# Reading a binder interface on a jacalin-type lectin domain

The target is the jacalin-type lectin domain-containing protein from *Petromyces alliaceus*, and the binder is an 81-residue minibinder.

Target sequence: MTAQTSLYFGDMIGGSTGTHHDLWDTNNNKPLTNLDLWYSEVTLQGKNYTILRGISVRWGTGPNDQKSAGHVTTYEAEPRTLRSSYSFATGEYIDWMDVYGANNGRADSLRFKASHFFAAGGSGGDKGVQLKDGKRRVLVGFRVRAGSDIDALGGVFV

Starting binder: MPTLAEELVDRAEALGGSIQALQADDDGNLVVLVATSDPSAAPISRLLIQPNVPDFTDEEERELWDEIQALKRERRARRAQ

Structure prediction before any mutation:
Amino acid sequence: MTAQTSLYFGDMIGGSTGTHHDLWDTNNNKPLTNLDLWYSEVTLQGKNYTILRGISVRWGTGPNDQKSAGHVTTYEAEPRTLRSSYSFATGEYIDWMDVYGANNGRADSLRFKASHFFAAGGSGGDKGVQLKDGKRRVLVGFRVRAGSDIDALGGVFV
Amino acid sequence: MPTLAEELVDRAEALGGSIQALQADDDGNLVVLVATSDPSAAPISRLLIQPNVPDFTDEEERELWDEIQALKRERRARRAQ
Repeated sequence: MTAQTSLYFGDMIGGSTGTHHDLWDTNNNKPLTNLDLWYSEVTLQGKNYTILRGISVRWGTGPNDQKSAGHVTTYEAEPRTLRSSYSFATGEYIDWMDVYGANNGRADSLRFKASHFFAAGGSGGDKGVQLKDGKRRVLVGFRVRAGSDIDALGGVFV
Repeated sequence: MPTLAEELVDRAEALGGSIQALQADDDGNLVVLVATSDPSAAPISRLLIQPNVPDFTDEEERELWDEIQALKRERRARRAQ
């Protein structure tokens, strides 16, 4: 068994600012059990946009079985920063995943279909298809660029 | 007859907000999160669409989000004229 033969990297969608984070179990490539995504409206030059703020992934129940990037928060601290969650069943395939963003901007939204449909975020940017080879895959995490917000996002699959 | 995307955007605008998230639950309902910018209102409203919506193919679900986002951009542009 070789771990590297099963990894598929979706394109990084978004801008080049922020710092890079490998939000996946790099030791064992375990499938995700949970995903949390934070997003909020911001005002830039008098216009309102919804941007991705933070992301958290989990592949187990222990304190070291998770990673986060960007701005992760609570309703009590920031009621206007929204959170969407997805819980994955064992062996659940991703049928498709898209990240929207612009290379001179940010990642704006994430959508996918597994057993259920998930979509969250703003209407900006261009569609970045994550699974381009026509194969369903299991999500293990994301490659992320982040600072105070999510600057770029790309899926990591097996 | 309006598409599902048009109906959802219309209902969100009637609440004074915009669609920010879309997710199916375990019962087959479509949960739509609508955020409002009005500081005097609750920041989130939920729309729950009952499961009498036909099963979507993967492509139809993917197109639903695309259509919703396109409608949001289109209507925002018309209001700015």

Every structure here is a computer prediction, and every verdict on binding is read from those predicted complexes, not from an experiment.

## Helix 2 and the first strand

Let's begin with four changes made together: L33Y on strand 2, and D58H, D66A and R73T along helix 2. This design is predicted to bind worse than the start, so the start remains the running best. In the starting design, the binder's Asp58 forms a salt bridge with the target's Lys113, and its Asp66 forms another with the target's Arg111. Arg73 hydrogen-bonds to the backbone of the target's Ser123, while Leu33 is only grazing the surface. The model gives no trustworthy placement for the new side chains. A likely factor is the loss of two acids that face basic target residues, but the four changes can't be separated.

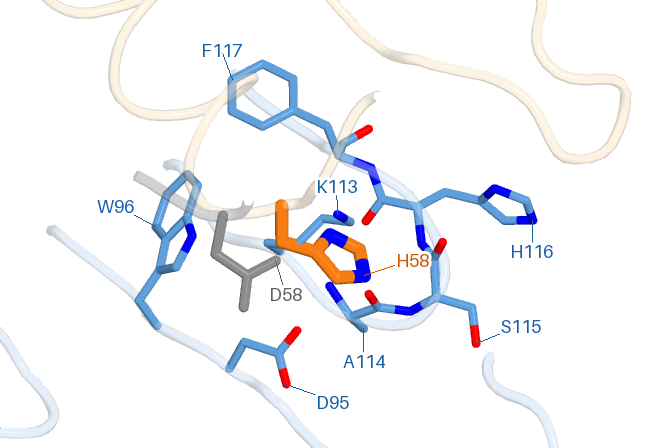
D58H, with the old side chain in gray, the new one in orange and target residues including Asp95, Trp96, Lys113 and Phe117 in blue; the variant is laid onto the earlier design's pose. Each close-up shows one of several predicted models, with close polar atoms joined by dashes; the discussion ignores those that don't recur across predictions.

The next step goes back to the start and makes I44F on strand 3, with D66S, Q69E and R73L on helix 2. Again the modelled interaction gets weaker, and the start is kept. Ile44 rests against the target's Leu82. Gln69 hydrogen-bonds to the backbone of the target's Gly122, close to where Arg73 reaches Ser123. No reliable pose comes back, so the new contacts are unknown. Serine is polar but carries no charge, so D66S probably costs the attraction to Arg111; how much the other three matter is open.

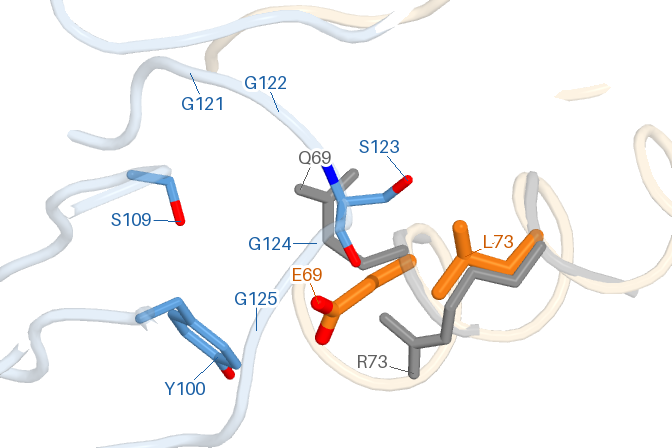
Q69E and R73L beside the target's Tyr100, Ser109, Gly121, Gly122 and Ser123, with the variant laid onto the earlier design's pose.

Now the first strand, with S18G in the loop before it and L22V and Q23E on the strand itself. This trio is predicted to bind worse, and the start stays in place. Leu22 packs against the target's Phe117 and pairs backbone to backbone with Ala119. Gln23 lies on Phe118 and hydrogen-bonds to the backbone of Ser85; Ser18 has only a slight contact with Glu41. The predicted pose is too uncertain to show replacements for any of these. Valine offers less greasy surface to Phe117 than leucine, which may contribute.

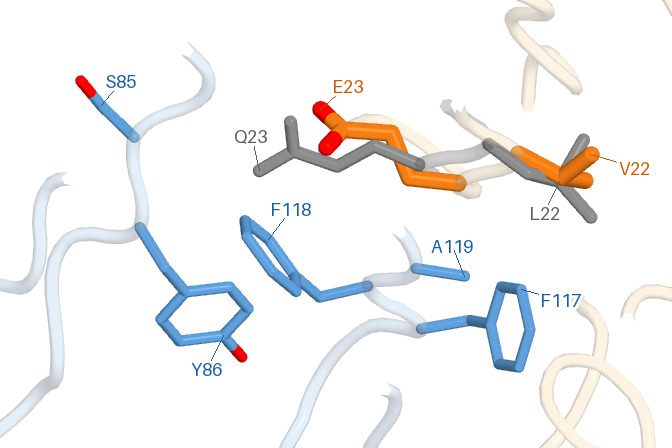
Q23E and L22V near the target's Ser85, Phe117, Phe118 and Ala119, with the variant laid onto the earlier design's pose.

Back to the charges, with D26N in a loop and D58E and R62E on helix 2. This one comes out about level with the start, so it is not carried forward. Arg62 begins with a salt bridge to the target's Asp98 and sits uncomfortably near Arg111. Glu62 reverses that: it pairs with Arg111 and now has Asp98 as its like-charged neighbor. Glu58 still packs on Lys113 and adds a hydrogen bond to Trp96, though the salt bridge to Lys113 is gone. Asn26 loses Asp26's hydrogen bond to His116. The gains and losses plausibly offset each other.

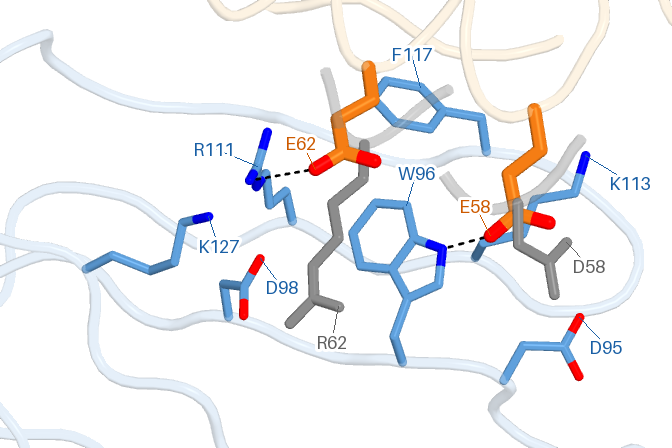
R62E and D58E among the target's Asp95, Trp96, Asp98, Arg111 and Lys113.

The same helix position gets a different test in R62W, made alone on the start. It is predicted to bind worse, and the start holds. The old arginine packs on the target's Trp96 and Arg111 as well as pairing with Asp98. No dependable pose shows what the tryptophan does instead. Since glutamate at 62 held level in company and also carries a charge, the likely problem is a bulky, neutral side chain among charged target residues.

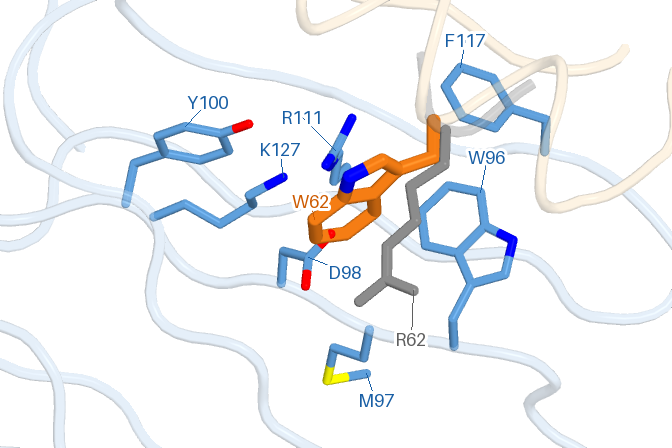
R62W near the target's Trp96, Asp98 and Arg111, with the variant laid onto the earlier design's pose.

## The loops and the edge of the first strand

Next comes a small change in the loop after strand 2: S37T. The modelled interaction gets stronger, and this design becomes the running best. Yet Ser37 only brushes the target's Glu41 and Arg80, and Thr37 only brushes Glu41. Elsewhere, Leu33 gains packing on Leu82, while Gln20 loses Thr50 and Ile44 loses Leu82. These contacts don't explain the improvement.

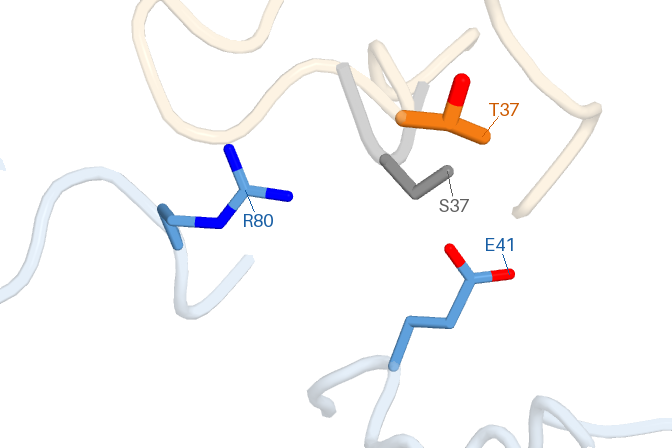
S37T beside the target's Glu41 and Arg80.

On top of Thr37, we try A24E on strand 1. It is predicted to bind better still and takes over as the running best. Ala24 contributes a backbone-to-backbone hydrogen bond with the target's Phe117, and Glu24 keeps it. The new side chain adds a salt bridge with Lys113 and packing on His116 and Phe117. An acid beside a basic lysine is a reasonable explanation for the gain.

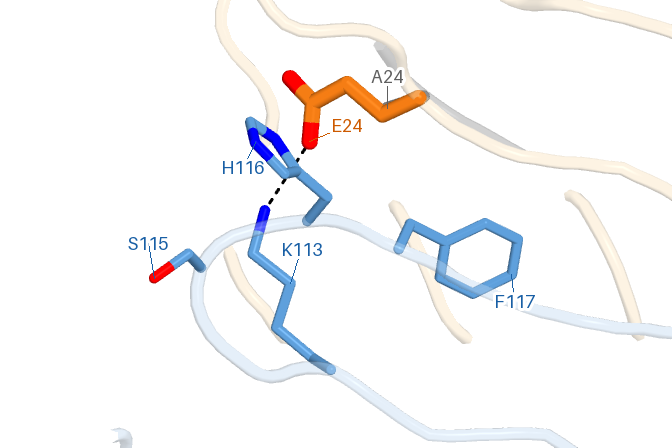
A24E beside the target's Lys113, Ser115, His116 and Phe117.

Returning to the loop, P39A is the only change this time. The prediction hardly moves, and Pro39 stays in the running best. Proline has marginal contacts with the target's Glu41 and Arg80; alanine keeps only a marginal one with Arg80. With so little contact to lose, a flat result is unsurprising.

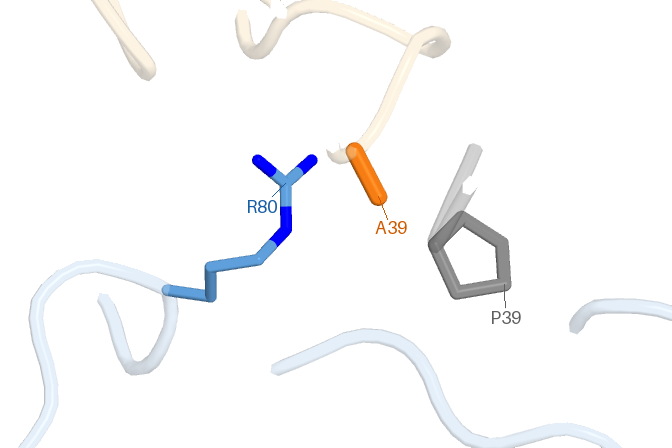
P39A beside the target's Arg80, with the old binder laid onto the new pose.

Four changes follow together: E24D on strand 1, and E61S, K72Y and R73P on helix 2. The design is predicted to bind far worse, and the running best is unchanged. Asp24 hydrogen-bonds to His116 but no longer forms the salt bridge with Lys113. Ser61 keeps packing on Phe117, yet it too gives up a salt bridge with that lysine. Tyr72 and Pro73 have no steady target contact, whereas Lys72 packed on Ser123 and Arg73 also hydrogen-bonded to its backbone. Less charge pairing with Lys113 is one plausible cause, though the drop belongs to the whole set.

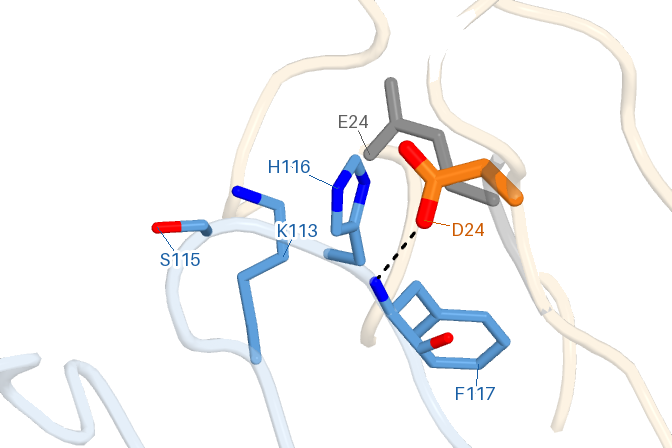
E24D beside the target's Lys113, Ser115, His116 and Phe117.

P43A, a single loop change, is next. It comes out roughly even with the running best, which keeps its proline. Pro43 packs on the target's Pro79 and Arg80, and Ala43 touches nothing steadily. Meanwhile Ile44 picks up packing on those same two residues, which may compensate.

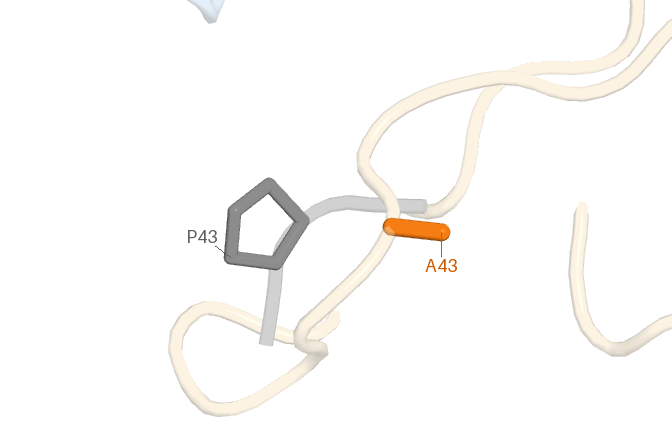
P43A, with the old binder laid onto the new pose and no target residue close enough to be drawn.

Strand 1 again, with A21Q alone. The modelled interaction gets far weaker, and Ala21 stays. This alanine packs against the target's Ala120. The glutamine variant has no pose worth trusting, so its contacts can't be described. A longer, polar side chain probably suits this spot beside a small, nonpolar residue poorly.

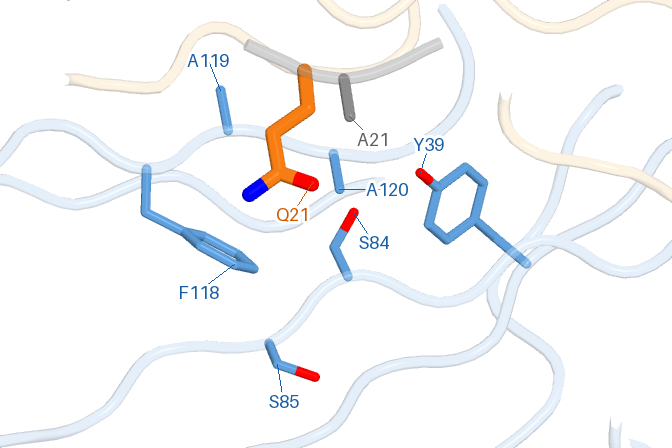
A21Q near the target's Tyr39, Phe118, Ala119 and Ala120, with the variant laid onto the earlier design's pose.

## The second strand and its neighbors

We move to strand 2 for A35L. It is predicted to bind better and becomes the running best. Ala35 packs only on the target's Leu82; Leu35 covers Leu82, Glu41 and Arg80. The larger nonpolar side chain likely gains from burying more surface, even as Asp38 loses a backbone hydrogen bond to Arg80.

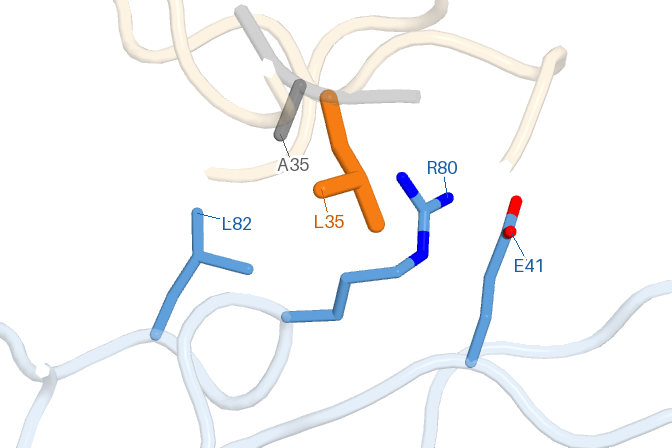
A35L beside the target's Glu41, Arg80 and Leu82.

With Leu35 in place, Q20A, L33P and E61L go in together. The modelled interaction gets stronger, and all three are carried forward. Ala20 keeps packing on Tyr39 and its backbone pairing with Gly121, but loses Gln20's contacts with Thr50 and Leu82. Pro33 touches the target only lightly. Leu61 still packs on Phe117, without Glu61's salt bridge to Lys113, and Glu24 loses its own bridge there. Leu35 now also reaches Tyr39 and Ser40. Better nonpolar packing may outweigh the lost polar links, but no single change earns the credit.

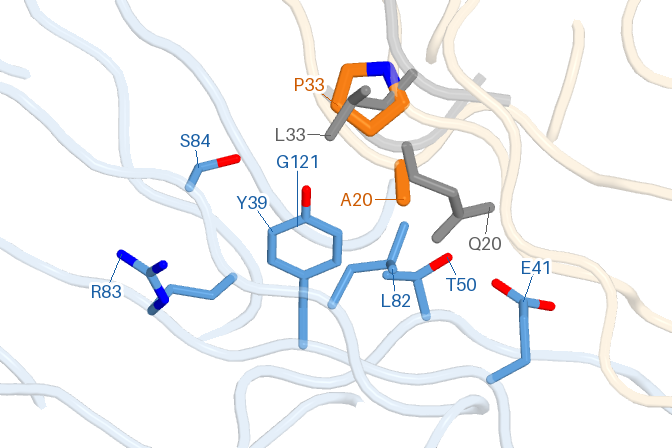
Q20A and L33P near the target's Tyr39, Thr50, Leu82 and Gly121.

T36S is a lone change in the neighboring loop. The prediction is essentially unchanged, so threonine remains. Both side chains touch the target's Glu41 and Arg80 only faintly. They are also both small and hydroxyl-bearing, so a similar result makes sense.

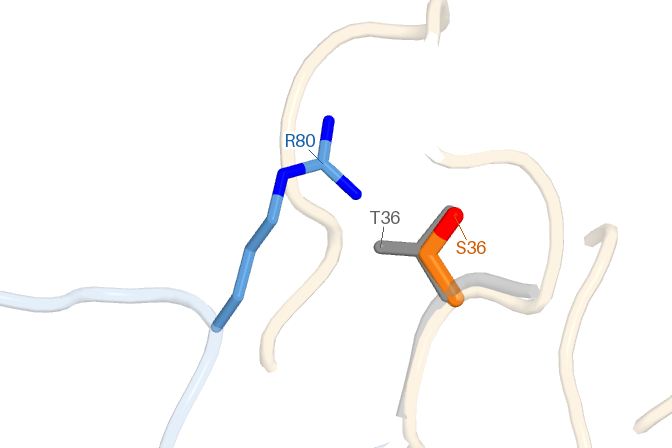
T36S beside the target's Arg80.

## Across the strands and back to the helix

Four changes arrive at once: A21G on strand 1, A41F in a loop, and I44Y and L47I on strand 3. The group is predicted to bind better and becomes the running best. Tyr44 packs on the target's Tyr75 and Leu82, where Ile44 had no steady contact. Phe41 keeps the backbone hydrogen bond to Arg80, Gly21 lies lightly against Ala119 and Ala120, and Ile47, like Leu47, makes no steady contact. Gln23 now hydrogen-bonds to Tyr39 and Ser84. Tyr44's added aromatic packing is a plausible contributor, but it isn't tested alone.

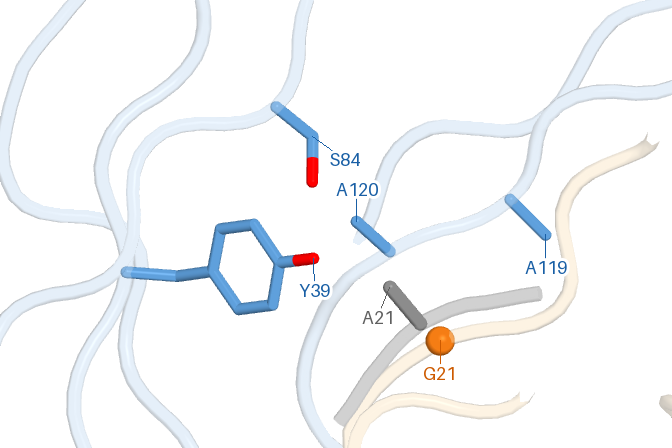
A21G near the target's Tyr39, Ser84, Ala119 and Ala120.

On helix 2, Q69T is tried alone. It is predicted to bind worse, and Gln69 is retained. Glutamine hydrogen-bonds to the backbone of the target's Gly121 and Gly122 and packs on Ser123; threonine keeps only the packing. The shorter side chain probably can't replace those hydrogen bonds.

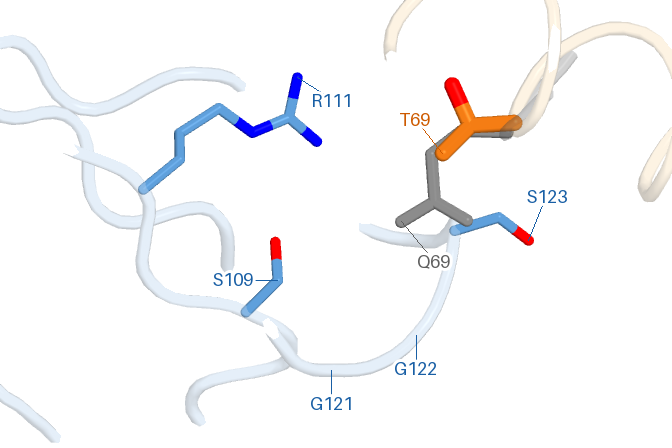
Q69T beside the target's Ser109, Arg111, Gly121, Gly122 and Ser123.

The overall best is therefore the design carrying A21G, A41F, I44Y and L47I on top of the earlier accepted changes. It is predicted to bind far better than the start.

Final binder: MPTLAEELVDRAEALGGSIAGLQEDDDGNLVVPVLTTDPSFAPYSRILIQPNVPDFTDEELRELWDEIQALKRERRARRAQ

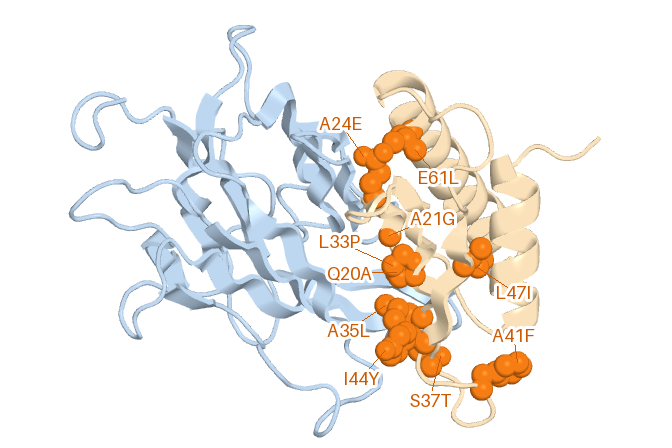
The whole final complex, with the target in pale blue, the binder in pale orange and the side chains that differ from the start as orange spheres.

## What this target wants from a binder

On the first strand, the predictions favor something small at 21: glutamine alone is far worse, while glycine appears in a successful group. Leucine at 22 suits Phe117, and glutamate at 24 suits the neighborhood of Lys113 and His116, although its salt bridge is absent from the final model.

On strand 2, leucine at 35 is the clearest nonpolar gain, covering Leu82 and Tyr39. Tyrosine at 44 looks useful beside Tyr75 and Leu82, with the doubt that it came in a group. Threonine at 37 helps for reasons the contacts leave unclear, while 36, 39 and 43 tolerate the small changes tried.

Helix 2 wants acids at 58 and 66, facing Lys113 and Arg111, and a charged residue at 62. It favors glutamine at 69 and arginine at 73, near the Gly121 to Ser123 loop. The evidence at 66 and 73 comes only from grouped changes, so hold it loosely. What the predictions advise against is a long polar side chain at 21, a bulky neutral one at 62, and a shorter one at 69 that gives up its hydrogen bonds.